Mutating a nanobody against transcription-repair-coupling factor

The target was transcription-repair-coupling factor from Gammaproteobacteria, the protein that links stalled RNA polymerase to DNA repair. The sequence used may represent just one domain. The site on it combined a largely hydrophobic helical face with neighbouring strands and loops.

Target sequence: MYKRIASVADNEELDELKVELIDRFGLLPDAAKHLLAVSQMKLRGRALKVKKVEAHDKGGYIEFYPDADINPAFLVNLLQAQPTKFAMEGPTKFKFMEALTDRRQRLSYLNNMLDEFEANRLPNS

The binder was a 113-residue nanobody, which started as: DVQLQASGGGSVQAGGSLRLSCVASQNLEEFFLVGWYRQVPGSQRERVALIFFQKPHYAGSVEGRFTISRDNAKNSIYLQMNNLKPEDSAVYYCRALTNRDYWGQGTQVTVSS

Co-folded model of the target and the binder:
């Protein structure tokens, strides 16, 4: 079960897997629910050209591929407005400092960050 | 503390070319945004060209005519400006951004018709 959830390649496969698991088990263990939510977040990140995400109890980072279409003005304004919460490490690694002691809090925080980046993508040419 | 030294400005006839250079006193590889802005007297600085997340971005008015590049070995940022127009006349400032915002002193570009 957990290997299949972690191996999901797209949103259609994830939706099919969710239906299959509900049909087979009815109630999912908290670990499986968490892993499904992580897989969904990773698929969202892929659309934003996110290469890697890490989060722990004191913060983490989002690393982008070089071709990510994030609005430069948005990111600059975010970093300058909150220099104690956000920083860059090198050209593509966005760091955040936040007390995230709970696994659910970490996921919620990351999804909120992805919402901000998604809302501030560069328009299509 | 990072210092940026801009150079390569000058006077040129419309249709001509110039290449601006900006040398940083420290390693440019740590900067997530490097680029060029320009300003005419009485106006705000405007974006000309940026390298952001290693991808170039251009103002619409210069796209196809200007090319931004970076040479990390020389800690330098370049702006190749081709087919220059009188409206390109301005002071050009290089910028480099990490957790701090650094600006060059500017270099004057004057394009006569």
């Amino acid at each position: 079960m957990y290997k299949r959830i972690a191996s999901v390649a797209d949103n259609e496969e994830l939706d099919e897997l969710k239906v299959e698991l509900i049909d087979r088990f009815g109630l999912l263990p908290d670990a499986a629910k968490h892993l499904l939510a992580v897989s969904q977040m990773k698929l969202r990140g892929r659309a934003l050209k996110v290469k890697k995400v890490e989060a722990h109890d004191k913060g983490g980072y989002i690393e982008f591929y070089p071709d990510a279409d994030i609005n430069p003005a948005f990111l600059v304004n975010l970093l300058q407005a909150q220099p104690t919460k956000f920083a860059m490490e090198g050209p593509t690694k966005f760091k955040f400092m936040e007390a995230l002691t709970d696994r659910r809090q970490r996921l919620s925080y990351l999804n909120n960050m992805l919402d901000e980046f998604e809302a501030n993508r560069l328009p299509n040419s | 503390d990072v210092q940026l030294q801009a150079s390569g400005g000058g006077s040129v006839q419309a249709g001509g070319s110039l290449r601006l250079s900006c040398v940083a006193s420290q390693n440019l590889e740590e900067f997530f945004l490097v680029g060029w802005y320009r300003q005419v007297p009485g106006s705000q600085r405007e974006r000309v060209a940026l390298i952001f997340f290693q991808k170039p971005h251009y103002a619409g008015s210069v796209e196809g005519r200007f090319t931004i590049s970076r040479d990390n070995a020389k800690n330098s940022i370049y702006l190749q400006m081709n087919n220059l127009k009188p409206e390109d006349s301005a002071v050009y400032y290089c910028r480099a951004l990490t957790n701090r915002d650094y600006w060059g002193q500017g270099t004057q570009v004057t394009v006569s018709s």

On the target, P72, L75, V76, L79 and Q80 made up the helical part of the site, F64, A87 and M88 lay in strands, and the loops included Y65 to I70 and G90 to T92. Numbering runs sequentially along each chain and follows no antibody scheme. All structures and binding effects here were computed, so experiments might tell a different story.

Every mutation was in the binder, and each mutant was built on and compared with the reference, meaning the best design up to that point. The first reference was the starting nanobody, which could not be placed on the target with confidence.

For the mutant with F52Y and K55H in CDR2 and N99F in CDR3, the predicted strength of binding shrank. The mutations added a hydroxyl to one ring, replaced a positive charge with a mostly neutral histidine, and exchanged a small amide for an aromatic side chain. Neither design had a reliable pose, so there were no contacts to explain the loss or to pin it on one change.

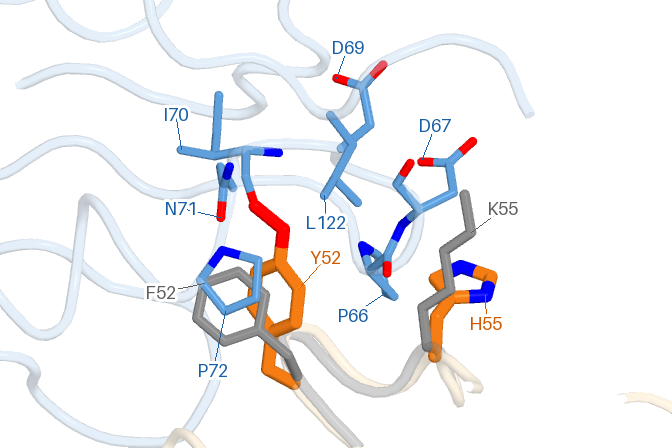
Binder mutations F52Y and K55H near target D69, I70 and P72, with old side chains in gray, new ones in orange and target residues in blue. The close-ups each come from a single predicted structure, whose polar contacts are dashed; some don't hold up in repeat predictions, and the text doesn't count them.

The binder carrying L33D in CDR1 and L50I in CDR2 underperformed the reference in modelled binding. One leucine became a short, charged residue and the other its beta-branched isomer. Either could have disturbed local packing, but with the placement still uncertain, that was only a guess.

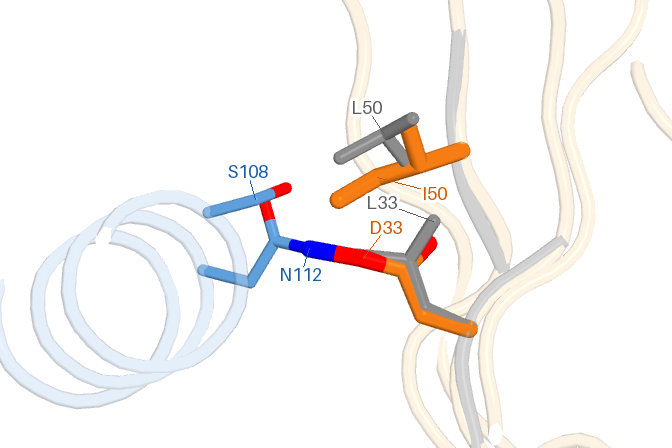
L33D and L50I with target S108 and N112, the old binder superposed on the new pose.

L33S alone was predicted to be detrimental to binding. Again no dependable complex emerged. Both polar replacements at binder position 33 had now fared worse, which suggested that the leucine's bulk or hydrophobicity was useful there.

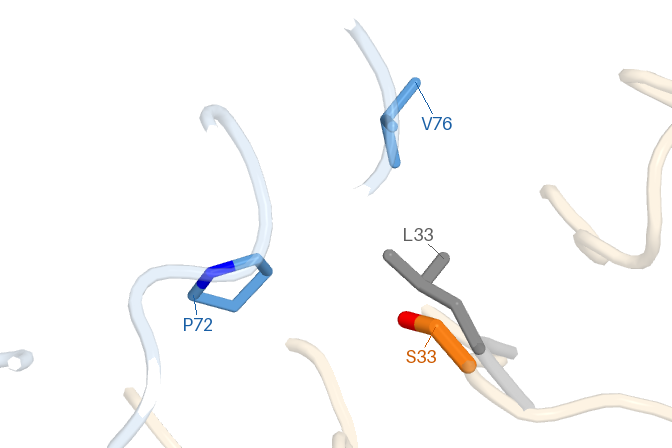
L33S beside target P72 and V76.

F53M, in CDR2, made predicted binding stronger, and this mutant became the reference. The nanobody now took up a credible pose, with its M53 resting against target F64. Methionine is hydrophobic like phenylalanine but slimmer and more flexible, so it may have fitted this part of the site more easily than a rigid ring.

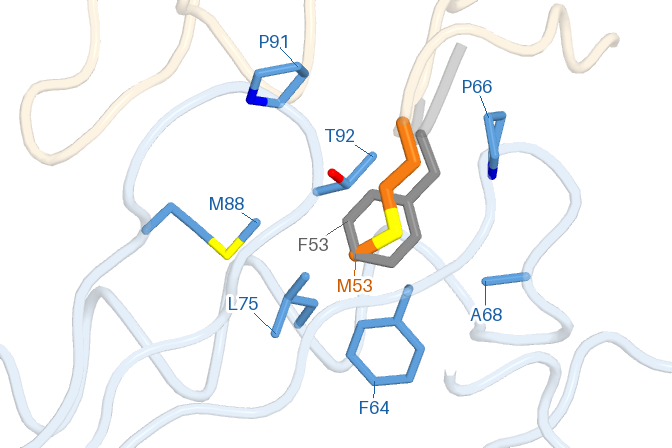
F53M among target residues including F64, P66, M88 and T92.

Computed affinity following E30R in CDR1, with F52L and Q54A in CDR2, turned out higher, and all three were carried forward. Binder F52 had lain against target I70, P72 and L75, and the smaller leucine kept I70 and P72. Binder Q54 had leaned on target P66 and P91, whereas alanine stayed on P66 and formed a main-chain hydrogen bond with it. Binder M53 also reached P66. At position 30, glutamate had grazed target G90 and P91, and arginine grazed only G90. Smaller side chains may have let CDR2 settle against the target loop, though no single mutation could be credited.

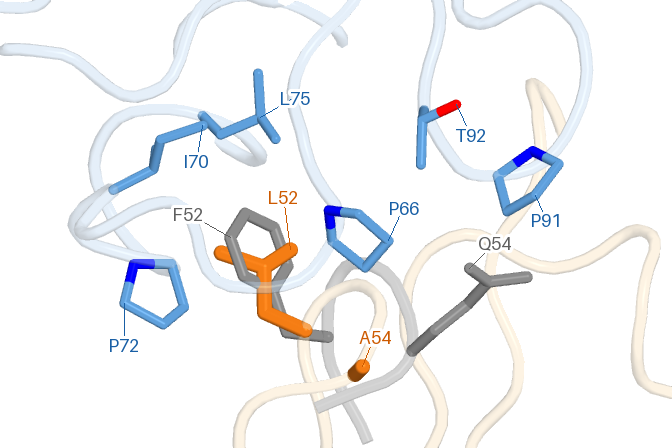
F52L and Q54A with target P66, I70, P72, L75 and P91.

With R30E, M53F and A54Q, predicted binding strength fell. These reversions left L52 as the only difference from the start, and since the pose remained well defined, the leucine seemed enough to settle it. Binder Q54 kept the main-chain hydrogen bond to target P66, so that bond did not require alanine, and binder E30 again skimmed target G90 and P91. In the reference, M53 touched target F64, P66 and T92, while phenylalanine reached A68, L75, M88 and P91 as well. A wider footprint thus did not guarantee a better design. The ring may have crowded the site, but its effect was not isolated.

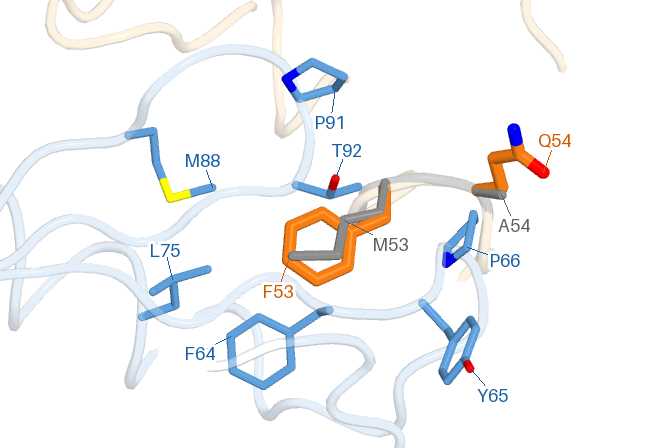
M53F and A54Q with target residues including F64, P66, M88 and P91.

The mutant combining L52I and K55I in CDR2 with R95E in CDR3 fell far short of the reference in predicted binding, and it could no longer be placed reliably. In the reference, binder L52 sat on target I70 and P72, binder K55 formed a salt bridge with target D69, and binder R95 brushed target V76 and Q80. Isoleucine could not supply that salt bridge, which was one plausible cost. The new branching at 52 and the charge reversal at 95 were others.

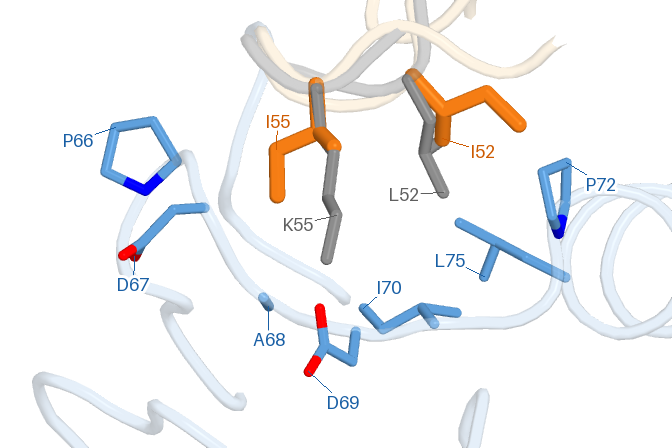
L52I and K55I near target D69, I70 and P72, the mutant superposed on the earlier design's pose.

R100N, in CDR3, was predicted to be about neutral for binding, and the reference stayed as it was. Neither the arginine nor the asparagine made a lasting contact with the target, consistent with a position whose length and charge mattered little.

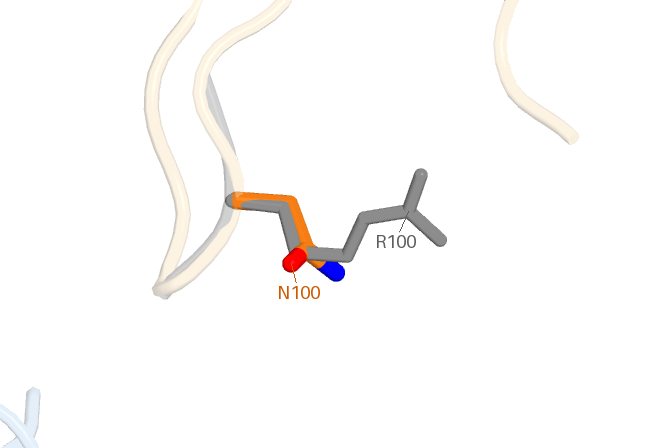
R100N, with no target residue near enough to be drawn.

E29V and R30F, both in CDR1, made modelled binding weaker. Before and after, binder position 29 only grazed target P91 and position 30 only grazed target G90, so hydrophobic side chains replaced charged ones without finding anything more to pack against. Binder N99 also lost its contact with target A87, hinting that changes in CDR1 could affect how CDR3 sat.

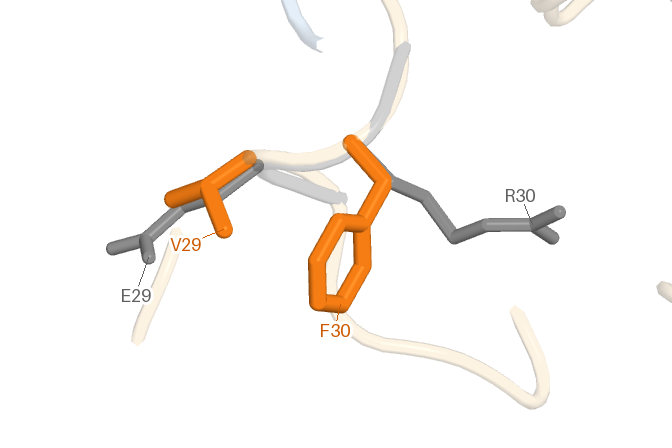
E29V and R30F, with no target residue within drawing distance.

Predicted affinity following L52Y and K55R in CDR2 turned out far lower. No trustworthy pose remained to replace the one in which binder L52 met target I70 and P72 and binder K55 paired with target D69. Arginine preserved the positive charge, whereas tyrosine put a large ring with a polar tip onto a hydrophobic patch. That made L52Y the likelier cause, although this mutant could not separate the two.

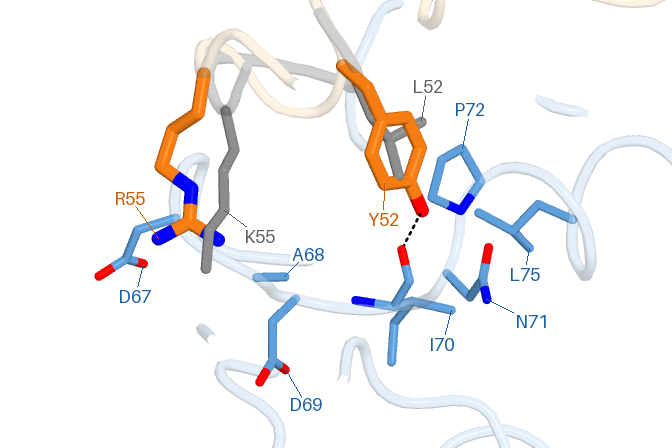
L52Y and K55R alongside target D69, I70, P72 and L75.

For the F31L mutant, the computed strength of binding dropped sharply, and the pose became uncertain. This CDR1 phenylalanine had made only glancing contact with target P91, too little to explain so large an effect. Its ring may instead have helped hold the binder's own loop in shape.

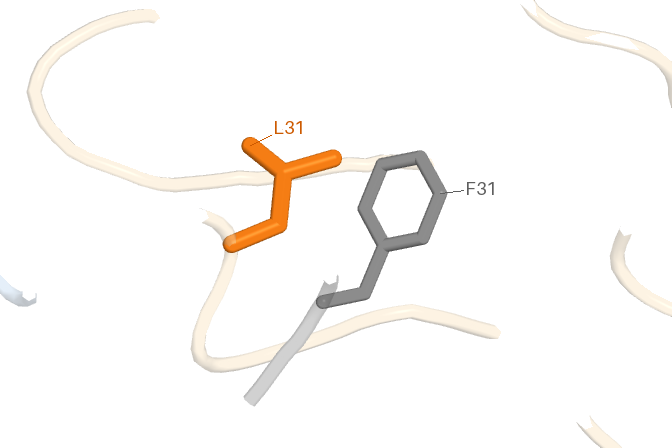
F31L, with no target residue close enough to appear.

The binder carrying K55R and H57F in CDR2 was predicted to bind less well than the reference. Arginine maintained the salt bridge to target D69. Phenylalanine lay against target P72, as histidine had, and also reached target L122. No contact at either position was lost, so the contacts did not account for the decline.

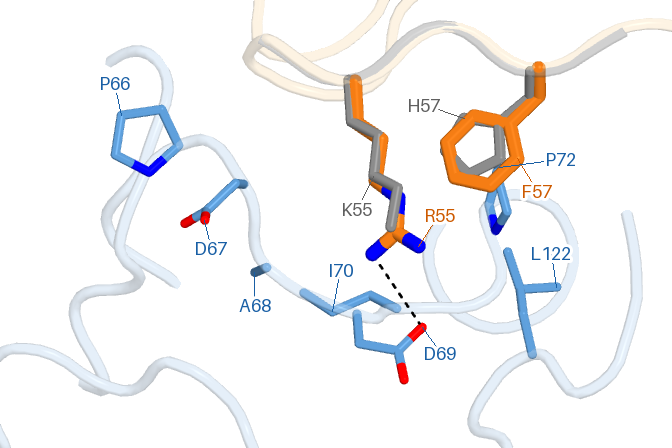
K55R and H57F with target D69, P72 and L122 among the residues drawn.

T98D together with R100N, both in CDR3, was predicted to benefit binding, and this mutant became the reference. Neither position held a steady contact with the target before or after. Since R100N alone had made little difference on the same background, the gain pointed to T98D, by itself or in concert with N100. The pair made the loop more negative and might have altered its conformation or its longer-range electrostatics, but no direct interaction explained the result.

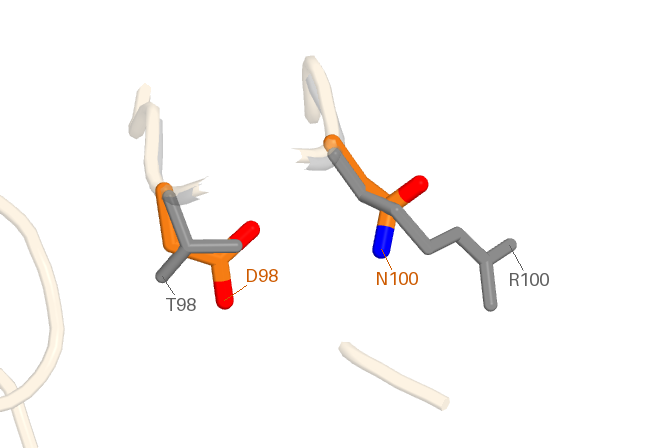
T98D and R100N, with no target residue near enough to be shown.

L52V and M53Y in CDR2 made predicted binding much weaker and left no convincing pose. In the reference, binder L52 covered target I70 and P72, while binder M53 nestled among target F64, P66, I70 and T92. Valine shortened the reach of the first side chain, and tyrosine made the second bulkier and more rigid. Either could have been responsible, as a beta-branched residue at 52 and a ring at 53 had each appeared in a poorer mutant before.

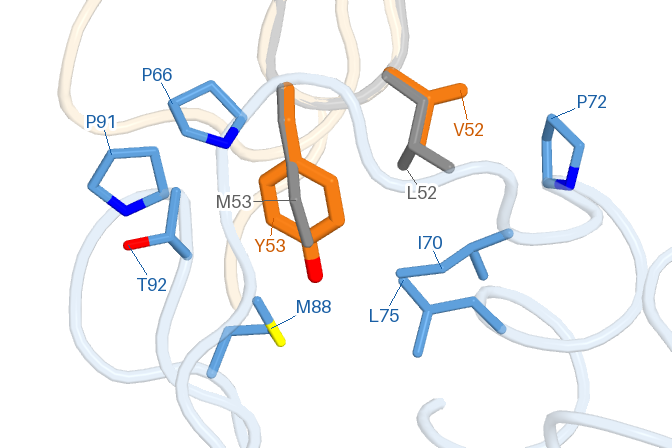
L52V and M53Y near target P66, I70, P72 and T92, the mutant overlaid on the earlier design's pose.

Modelled affinity following F32Y in CDR1 and R95K in CDR3 came out far lower, again without a dependable placement. Binder F32 had occupied a hydrophobic patch formed by target L75, L79, M88 and P91, while binder R95 only brushed target V76 and Q80. Burying a hydroxyl without a hydrogen-bond partner is costly, so the tyrosine was a reasonable suspect. However, both mutants that altered R95 had fared very poorly, and the arginine may have mattered more than its light contacts implied.

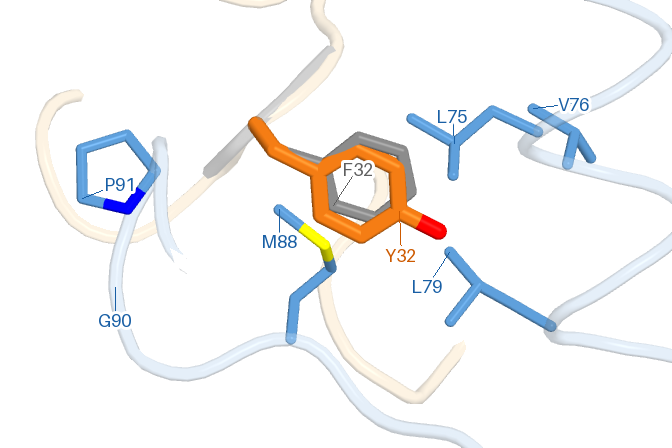
F32Y among target L75, L79, M88 and P91, the mutant overlaid on the earlier design's pose.

With F31L and L33A in CDR1, predicted binding strength declined, and the nanobody adopted a different pose. Binder F31 had lightly touched target P91, and binder L33 had done the same at target P72 and V76. Neither replacement kept a steady contact. Together with the earlier changes at these positions, this suggested that the two residues flanking binder F32 helped to present it to the target.

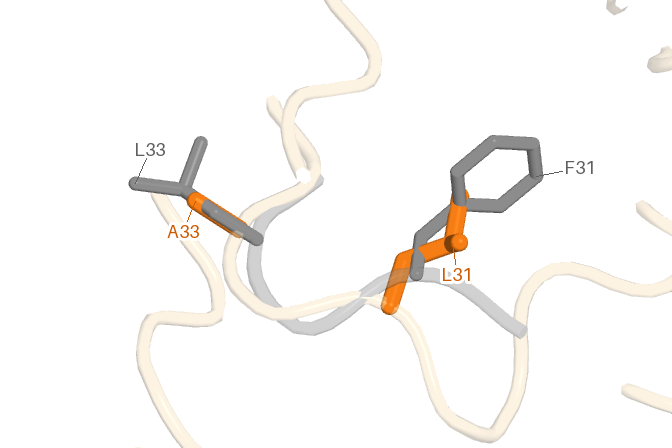
F31L and L33A, the old binder superposed on the new pose, with no target residue close enough to be drawn.

The binder carrying K55R alone roughly matched the reference in predicted binding and was not carried forward. Lysine had formed a salt bridge with target D69, whereas here arginine lay against D69 and hydrogen-bonded to the backbone of target D67. Either long, positive side chain seemed to suit this acidic loop. Although the reference had changed in between, the result implicated L52Y and H57F in the earlier losses that involved K55R.

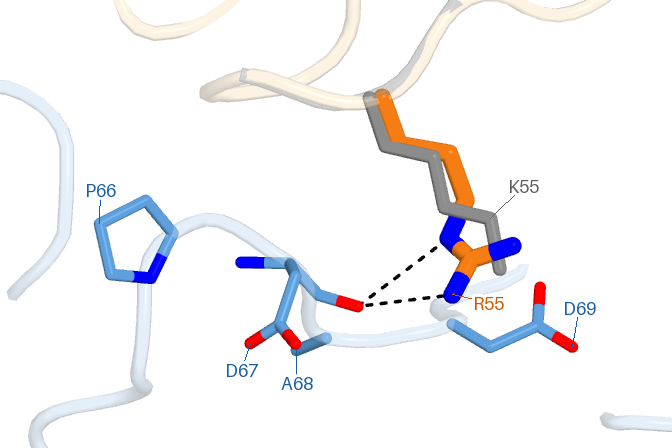
K55R beside target P66, D67, A68 and D69.

The best design overall carried E30R, F52L, F53M, Q54A, T98D and R100N. It was predicted to bind far better than the starting nanobody, though its interface was modelled with only moderate confidence.

Final sequence: DVQLQASGGGSVQAGGSLRLSCVASQNLERFFLVGWYRQVPGSQRERVALILMAKPHYAGSVEGRFTISRDNAKNSIYLQMNNLKPEDSAVYYCRALDNNDYWGQGTQVTVSS

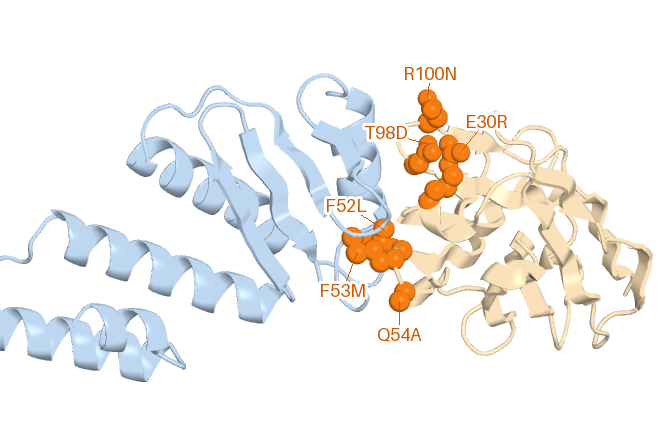
The whole final complex, with the target in pale blue, the binder in pale orange and the side chains that differ from the start as orange spheres.

Taken together, the predictions favored a binder that covered the target's hydrophobic surface with closely fitting side chains, much of the contact coming from CDR2. They favored leucine at binder position 52 against target I70 and P72, and a flexible methionine at 53 among target F64, P66, I70 and T92. The best design had a small alanine at 54, its backbone bonded to target P66, and either lysine or arginine served at 55 beside target D69. Binder L50 and H57 also rested on target P72, and in CDR1 the nonpolar ring of F32 met target L75, L79, M88 and P91. From CDR3, L97 lay on target V76, N99 touched target A87 and hydrogen-bonded to the backbone of target M88, and D101 hydrogen-bonded to target Q80. Away from direct contact, aspartate at binder position 98 was favored alongside asparagine at 100.

The predictions disfavored replacing binder F31 with leucine or making L33 small or polar, even though both residues only grazed the target. They also went against mutants with aromatic or beta-branched residues at 52, rings at 53, no positive charge at 55, phenylalanine at 57, tyrosine at 32, hydrophobic residues at 29 and 30, or a replacement for R95. Those warnings were less certain, because each came from mutations made in combination.